# Designing an antibody Fv against TraM

The target is the transcriptional repressor TraM from the Rhizobium/Agrobacterium group.

Target sequence: MSEYGSSQALGPIVGLVQPLSARHKEQLARQAIASHRHLRNVAEEKYATWQNQSAVDENCPKRELAHLDYVGAMIGLHAQQTVVSSLVSALGFVPDVE

Starting Fv, numbered sequentially along each chain: VH: EVQLVESGGGLIQPGGSLRLSCVVSGFPFSSKKMSWIRQAPGKGLEWVSVINKGGNTNYADSVKGRFTISRDSSQNTLYLQMNSLRAEDTAVYYCARLTYYSNAWGQGTLVTVSS VL: DIQMTQSPSPLSASVGDRVTITCQASQDIGIMVNWYQQKPGKAPKLLIHDLFFRAAGVPSRFSGSGSGTDFTFTISSLQPEDIATYYCQQSDFEAATFGGGTKVEIK

Folding the sequences together gives this model.
């Protein structure tokens, strides 16, 4: 049976990777974890920049732009967290990246 | 090798002041977010304060207005100035570099606030 | 402010048992949860970061799972050296909020 009766619980990401070998699933999971780490570092930098502007001027255009940068980084980070969770679930274990 | 060494703890009466120091080595101190975490005897861990790499600071509500975090990059030293101390400030105080994947903690310094 | 509610506390188990500790965040934090081990008189030691990644040198019997607001830390086979207090911590950038801790003891 190529389709599970409850296969609608499989996310689109899980469905794409399901036919891959375990080695190739792991390769994608490792790539997604590396991307997540990068996005987390970026989000932390944007947070620090925004917080430093908040201490100086509450109505500065620089502060508004820094806040927007942080929100954008967090959106990307949360999306990537979903990708990582889906790939780790499909792989069945957490690859050791460090 | 990363090392964080706290000092400056001791016994103090309520209302008194202490300054804690944390001497760091083994990493680029001035470019890192640094934190103080405390633990009252028999209790859990409580975040106290942070200073980010841009110099912005933040504090737990329980210590705002009484505690000040600062750093001296030329001395590789993080400080916590504690004023108007209360009995509930009694704790071991840890200096820490906390990143999402890697942490370094000192061994802590005990502050006891008692008559 | 994000609150981290941890259970059980305390916990008694035998050597070889599977030990499970849970933590609940007051808001969705995704996978941004860490787990620490603390032995008496020592600083906390990071075991798990970002939900399920073991820190360097941490034995494979330690694992984390969950998502969103509900997180689980597991010791698959309790060893005598695992006697410690365990803390969850939200690792969002805004504040480092710890759970109340779970003291694990041998019965």
């Amino acid at each position: 049976m190529s389709e599970y009766g409850s296969s609608q619980a499989l996310g689109p990401i899980v469905g794409l990777v399901q036919p891959l070998s375990a080695r190739h699933k792991e390769q994608l999971a490792r790539q997604a974890i590396a991307s997540h780490r990068h996005l987390r570092n970026v989000a932390e930098e944007k947070y620090a920049t925004w917080q430093n502007q908040s201490a100086v001027d509450e109505n500065c255009p620089k502060r508004e732009l820094a806040h927007l940068d942080y929100v954008g980084a967090m959106i990307g980070l949360h999306a990537q967290q979903t990708v990582v969770s889906s790939l780790v679930s499909a792989l069945g274990f957490v690859p050791d990246v460090e | 090798e990363v090392q964080l060494v706290e000092s400056g703890g001791g016994l103090i009466q309520p209302g008194g002041s202490l300054r804690l120091s944390c001497v760091v080595s083994g990493f680029p101190f001035s470019s890192k977010k640094m934190s103080w975490i405390r633990q009252a005897p028999g209790k859990g861990l409580e975040w106290v304060s942070v200073i980010n790499k841009g110099g912005n600071t933040n504090y737990a509500d329980s210590v705002k207005g009484r505690f000040t975090i600062s750093r001296d990059s030329s001395q590789n030293t993080l400080y916590l100035q504690m004023n108007s101390l209360r009995a509930e400030d009694t704790a071991v105080y840890y200096c820490a570099r906390l990143t999402y994947y890697s942490n370094a903690w000192g061994q802590g310094t005990l502050v006891t606030v008692s008559s | 402010d994000i609150q981290m509610t941890q259970s059980p506390s305390p916990l008694s188990a035998s050597v070889g048992d599977r030990v499970t500790i849970t933590c609940q965040a007051s808001q969705d934090i995704g996978i941004m949860v860490n787990w620490y081990q603390q032995k008496p008189g020592k600083a906390p030691k990071l075991l798990i970061h970002d939900l399920f990644f073991r820190a360097a040198g941490v034995p494979s019997r330690f694992s984390g799972s969950g998502s969103g607001t509900d997180f689980t830390f597991t010791i698959s086979s309790l060893q005598p050296e695992d006697i410690a207090t365990y803390y969850c911590q939200q690792s969002d950038f805004e504040a480092a909020t710890f759970g109340g801790g779970t003291k694990v003891e041998i019965k």

All structures and binding effects here are model predictions, and experiments might show otherwise.

## The CDR2 loops and their neighbours

Q: Heavy-chain N52 grazes target A48, Q51 and N52, and light-chain F52 rests on target V84, V88 and V94. If only predicted binding gains count, does heavy-chain N52Q with light-chain F52T qualify?

A: It doesn't; predicted binding goes down, so the starting design remains the parent sequence. No reliable pose emerges to explain why.

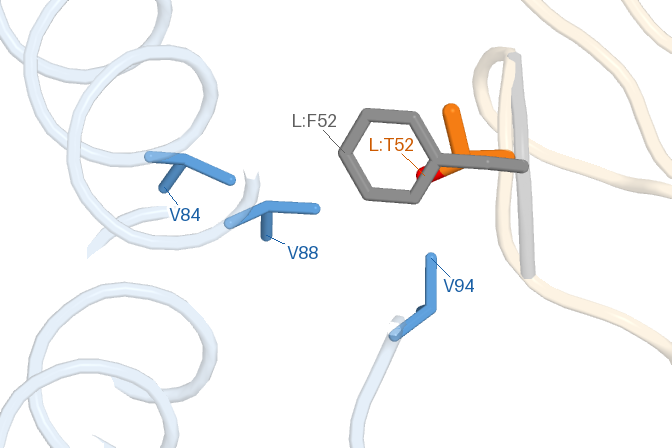
Light-chain F52T laid onto the parent's pose, with the old side chain gray, the new one orange, and target V84, V88 and V94 blue. These views use one predicted model apiece and draw its polar contacts as dashes; the description keeps to bonds found in a majority of the models.

Q: Heavy-chain N52 and G55 brush target N52, while light-chain D50 forms a salt bridge with target R40. Are heavy-chain N52S and G55F with light-chain D50N a predicted upgrade?

A: No, they are a predicted downgrade. The pose is uncertain, but removing the charge facing R40 may contribute.

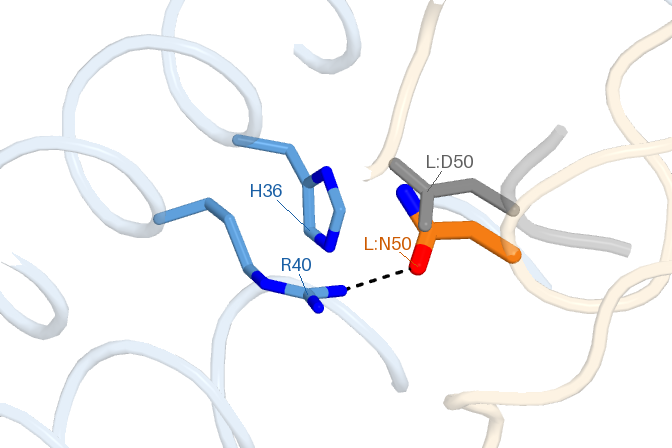
Light-chain D50N with target H36 and R40.

Q: Heavy-chain K53 grazes target E45, heavy-chain Y101 has no steady contact, and light-chain M32 lies against target R40 and Q81. How does predicted affinity change with heavy-chain K53L and Y101E plus light-chain M32F?

A: Predicted affinity rises, and this mutant becomes the parent sequence. L53 packs against target E44, E45 and A48, E101 brushes target N41, and F32 meets target R40, M74 and L77. Added nonpolar packing plausibly helps, though no substitution is tested alone.

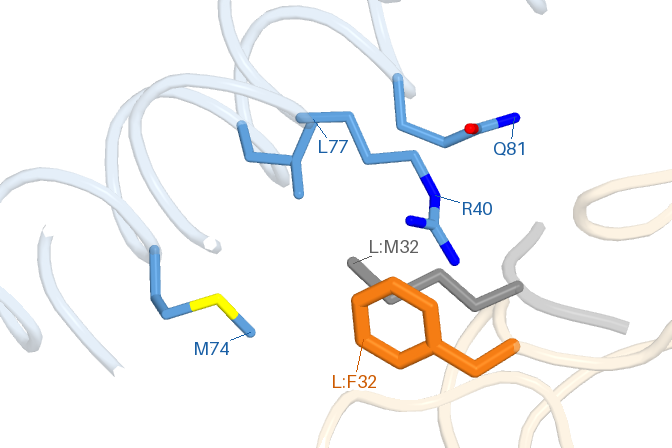
Light-chain M32F with target R40, M74, L77 and Q81.

Q: Light-chain F52 now rests on target V84 and V94, and light-chain S91 has a backbone hydrogen bond to target R40. True or false: the light-chain F52L and S91D mutant is predicted to bind less tightly than its parent?

A: False; it is predicted to bind more tightly, and both substitutions carry forward. L52 only grazes V94, while D91 forms a salt bridge with R40. Another carboxylate beside that arginine may outweigh the lost packing.

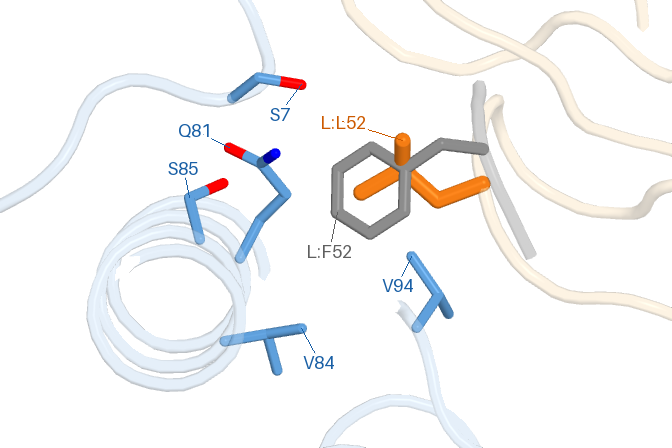
Light-chain F52L with target V84, S85 and V94.

Q: Light-chain D50 pairs with target R40 and now hydrogen-bonds to target H36, while light-chain A56 brushes target E98. Briefly: light-chain D50E with A56R, and predicted binding?

A: The pair impairs it. E50 keeps the salt bridge but loses the H36 bond, and R56 finds no steady partner. The longer acid may fit less well despite its identical charge.

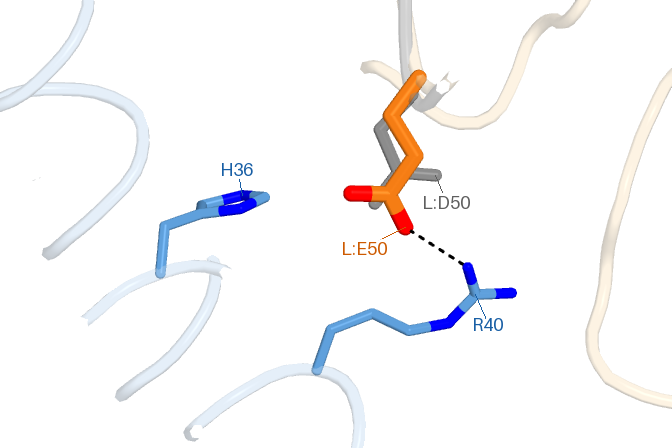
Light-chain D50E with target H36 and R40.

Q: Heavy-chain K33 pairs with target E44, and heavy-chain N52 grazes target A48, Q51 and N52. Light-chain F53 covers target I33, H36 and V84, while light-chain R54 bonds to target D96 and the V94 backbone. Is predicted binding better after heavy-chain K33R and N52P with light-chain F53L and R54F, or not?

A: Better, yes, and this becomes the parent sequence. R33 keeps the E44 salt bridge despite nearing positive target R40. P52 loses contact, but heavy-chain G55 gains a backbone hydrogen bond to target N52. L53 retains I33 and H36, while F54 packs against V94 and makes a backbone hydrogen bond to target R37. Both CDR2 loops may sit better, but the credit cannot be divided.

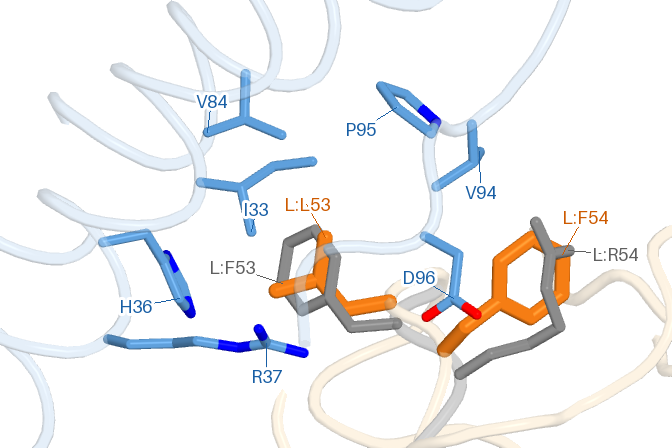
Light-chain F53L and R54F with target I33, H36, R37, V94 and D96.

## CDR-H3 and the surrounding loops

Q: Heavy-chain T99 has no steady contact, and light-chain I31 touches target Q81. Does heavy-chain T99K with light-chain I31D qualify as a predicted gain?

A: It doesn't; predicted binding is about flat, and the parent sequence stays. K99 bonds to target N41 and E44, and D31 still touches Q81. The cost of stripping water from charged groups may cancel the new bonds.

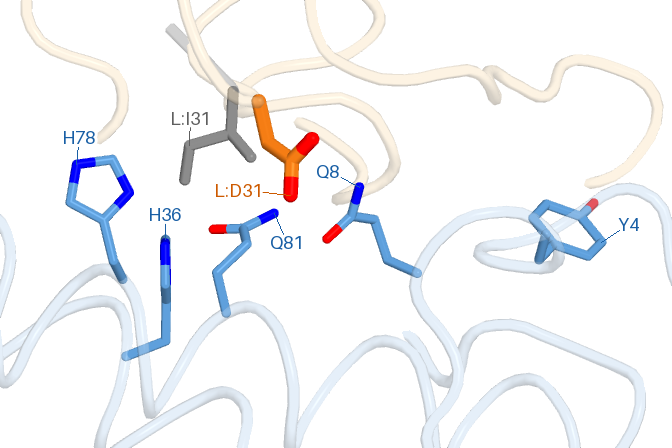
Light-chain I31D with target H36, H78 and Q81.

Q: Heavy-chain G54 and G55 lie by target N52, heavy-chain E101 hydrogen-bonds to target N41, and light-chain D50 holds target H36 and R40. Are heavy-chain G54W, G55F and E101Y with light-chain D50Q an upgrade?

A: No, the model calls them a downgrade. The pose shifts: W54 meets target N41 and E45, F55 meets target Y47 and A48, and Y101 reaches target I33, H36 and V84. Q50 keeps the H36 bond but loses the salt bridge, for which the new aromatic contacts apparently do not compensate.

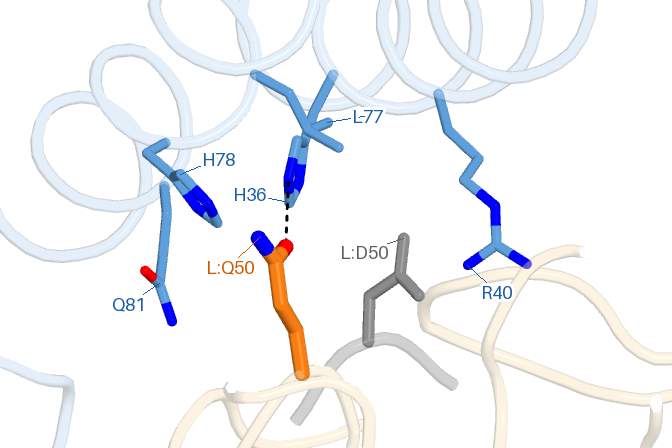
Light-chain D50Q with target H36, R40 and Q81.

Q: Heavy-chain S102 lacks a steady partner, while light-chain F54 rests on target V94 and has a backbone hydrogen bond to target R37. How does predicted affinity change with heavy-chain S102N and light-chain F54L?

A: Predicted affinity holds roughly steady, and neither substitution is kept. N102 also lacks a partner, and L54 preserves both contacts, suggesting that the ring is dispensable.

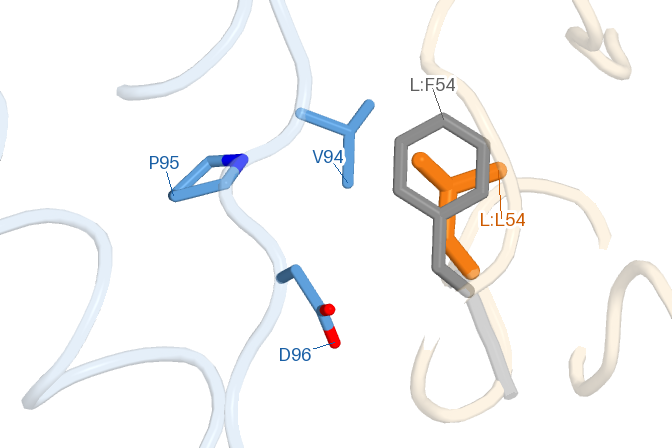
Light-chain F54L with target V94, P95 and D96.

Q: In the light chain, G30 has no steady contact, D50 holds target H36 and R40, and L53 lies against target I33 and H36. True or false: light-chain G30S, D50F and L53N together loosen predicted binding?

A: True, and by a large margin. S30 hydrogen-bonds to target H78, and N53 to target H36 and R37. F50 packs against H36 and R40 but cannot pair with the arginine's charge. The new bonds seem a poor trade for a salt bridge and nonpolar packing.

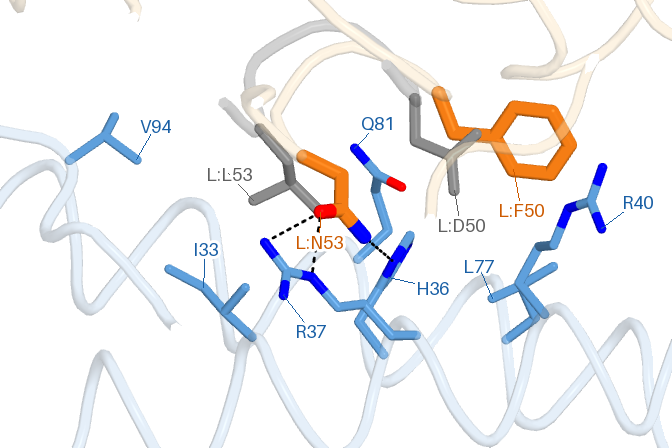
Light-chain D50F and L53N with target I33, H36, R37 and R40.

## Along the target helix from H36 to N52

Q: Heavy-chain R33 and G55 bond to target E44 and N52, respectively. Light-chain D50 holds target H36 and R40, and light-chain F93 nestles among target A43, E44, Y47 and M74. Briefly: heavy-chain R33K and G55Q with light-chain D50H and F93L, and predicted binding?

A: They impair it severely, leaving no trustworthy pose. Earlier parents tolerate K33, so suspicion falls more on the other substitutions.

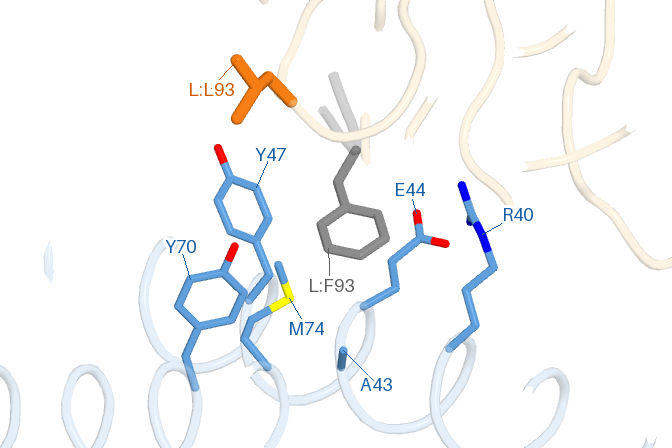
Light-chain F93L laid onto the parent's pose, with target A43, E44, Y47 and M74.

Q: Heavy-chain Y100 leans on target R37 and R40, and light-chain A96 has no steady contact. Is predicted binding better after heavy-chain Y100N and light-chain A96S, or not?

A: It is not; predicted binding is worse. N100 keeps R40 but loses R37, S96 finds no partner, and heavy-chain E101 trades its bond to target N41 for packing on R37. Losing a ring beside the arginines may be costly in this setting.

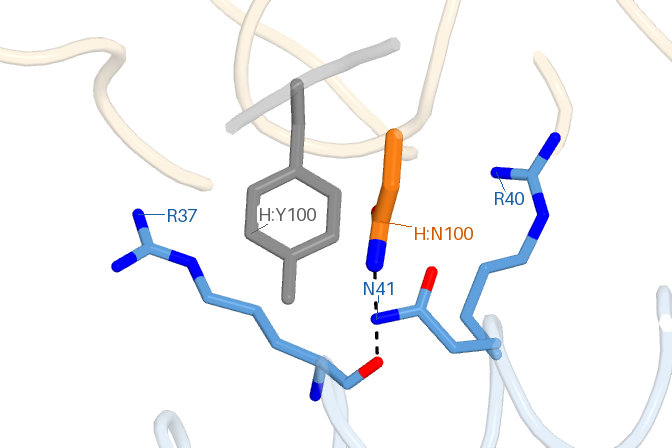
Heavy-chain Y100N with target R37, R40 and N41.

Q: Heavy-chain T99 lacks a steady partner, heavy-chain Y100 touches target R37 and R40, and light-chain F54 contacts target R37 and V94. Do heavy-chain T99P and Y100N with light-chain F54L qualify as a predicted gain?

A: They don't; predicted binding is about level, and the parent sequence stands. P99 and N100 only graze R40, while L54 keeps both contacts. Y100N thus need not bring a net loss, though the contacts do not explain the difference.

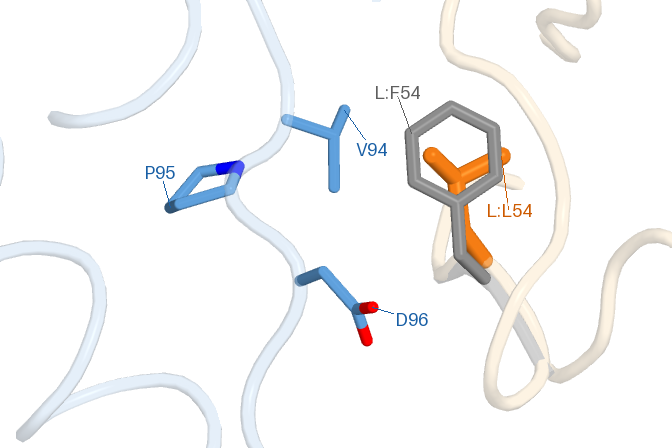
Light-chain F54L with target V94, P95 and D96.

Q: Heavy-chain G55 has a backbone hydrogen bond to target N52, and light-chain D50 bonds to target H36 and R40. Is heavy-chain G55Q with light-chain D50Q an upgrade?

A: No, it is a large predicted downgrade, with no dependable pose. Losing either the aspartate's charge or the glycine's backbone freedom could be responsible.

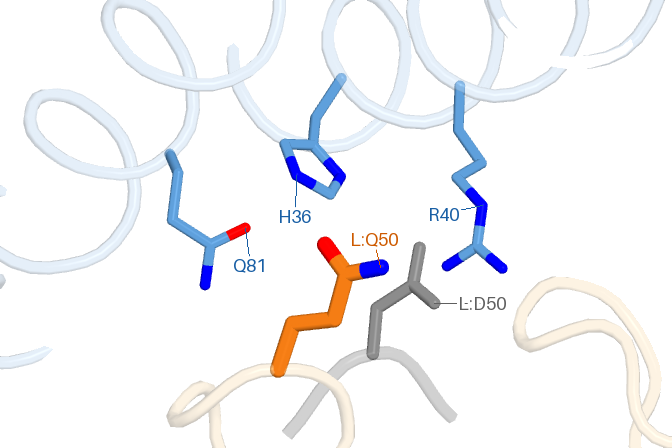
Light-chain D50Q with target H36, R40 and Q81.

Q: Light-chain D50 pairs with target R40, and light-chain F93 sits against target A43, E44, Y47 and M74. How does predicted affinity change with light-chain D50Y and F93N?

A: Predicted affinity falls sharply. The pose is unresolved, but the likely causes are the missing charge and a small polar group where a ring had packed.

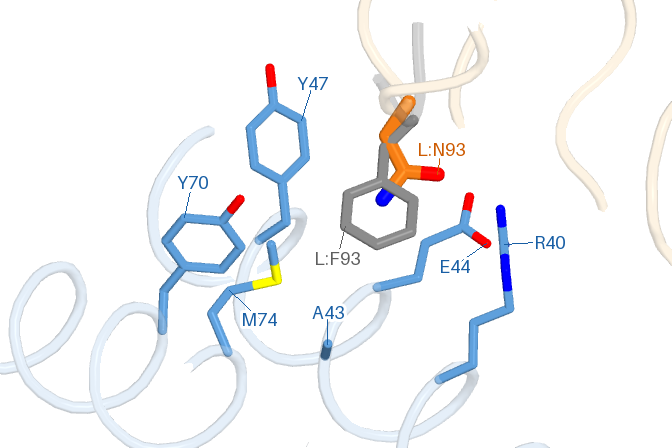
Light-chain F93N laid onto the parent's pose, with target A43, E44, Y47 and M74.

Q: In the heavy chain, R33 pairs with target E44, L53 covers target E44, E45 and A48, and G54 brushes target A48, Q51 and N52. Light-chain F93 touches target A43, E44, Y47 and M74. True or false: heavy-chain R33A, L53F and G54S with light-chain F93L loosen predicted binding?

A: True; this mutant is predicted to bind far less tightly. A33 and F53 make no steady contact, and S54 only skims the target. L93 reaches target Y70 but loses A43 and M74. The lost salt bridge and packing probably share the blame.

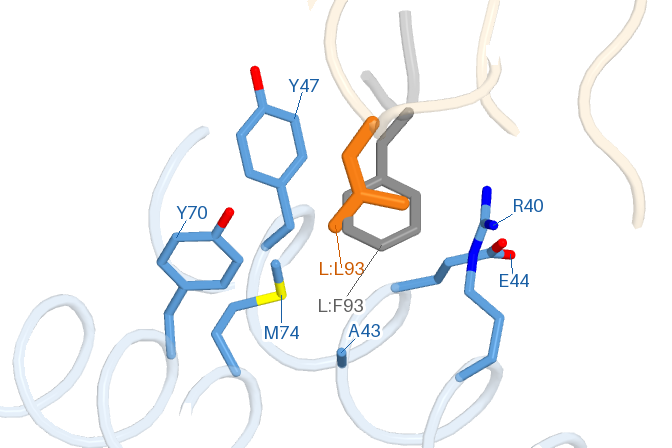
Light-chain F93L with target A43, Y47, Y70 and M74.

## The whole interface

The best design, predicted to bind far better than the start, carries heavy-chain K33R, N52P, K53L and Y101E with light-chain M32F, F52L, F53L, R54F and S91D.

Final sequence: VH: EVQLVESGGGLIQPGGSLRLSCVVSGFPFSSKRMSWIRQAPGKGLEWVSVIPLGGNTNYADSVKGRFTISRDSSQNTLYLQMNSLRAEDTAVYYCARLTYESNAWGQGTLVTVSS VL: DIQMTQSPSPLSASVGDRVTITCQASQDIGIFVNWYQQKPGKAPKLLIHDLLLFAAGVPSRFSGSGSGTDFTFTISSLQPEDIATYYCQQDDFEAATFGGGTKVEIK

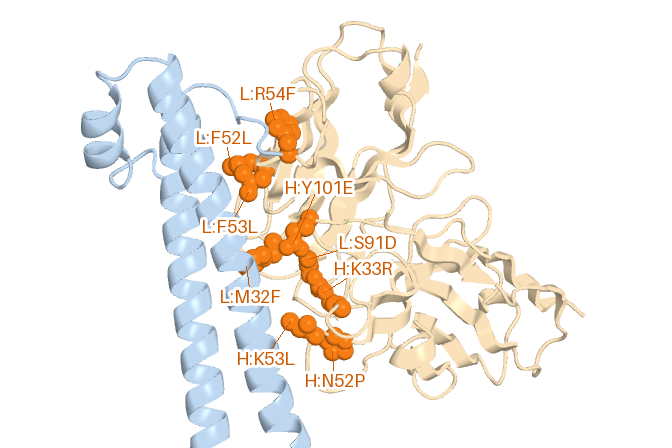
The final complex, with the target pale blue, the binder pale orange and side chains that differ from the start as orange spheres.

The predictions favor acids around target R40, supplied by light-chain D50 and D91, and a basic residue at heavy-chain 33 facing target E44. D50 also hydrogen-bonds to target H36. Every mutant replacing it fares worse, even with glutamate, although each carries other substitutions too.

Around these charges, the predictions favor nonpolar packing: light-chain F93 against target A43, Y47 and M74, light-chain F32 against target M74 and L77, and heavy-chain L53 against target E44, E45 and A48. Leucine suffices at light-chain 53 beside target I33 and H36, and either phenylalanine or leucine suits light-chain 54 beside target V94. Support for heavy-chain Y100 is mixed.

The changes to avoid, judging from combined substitutions, are replacing light-chain D50, shrinking light-chain F93 and adding side chains at heavy-chain G54 or G55. Extra polar contacts elsewhere do not reliably raise predicted affinity.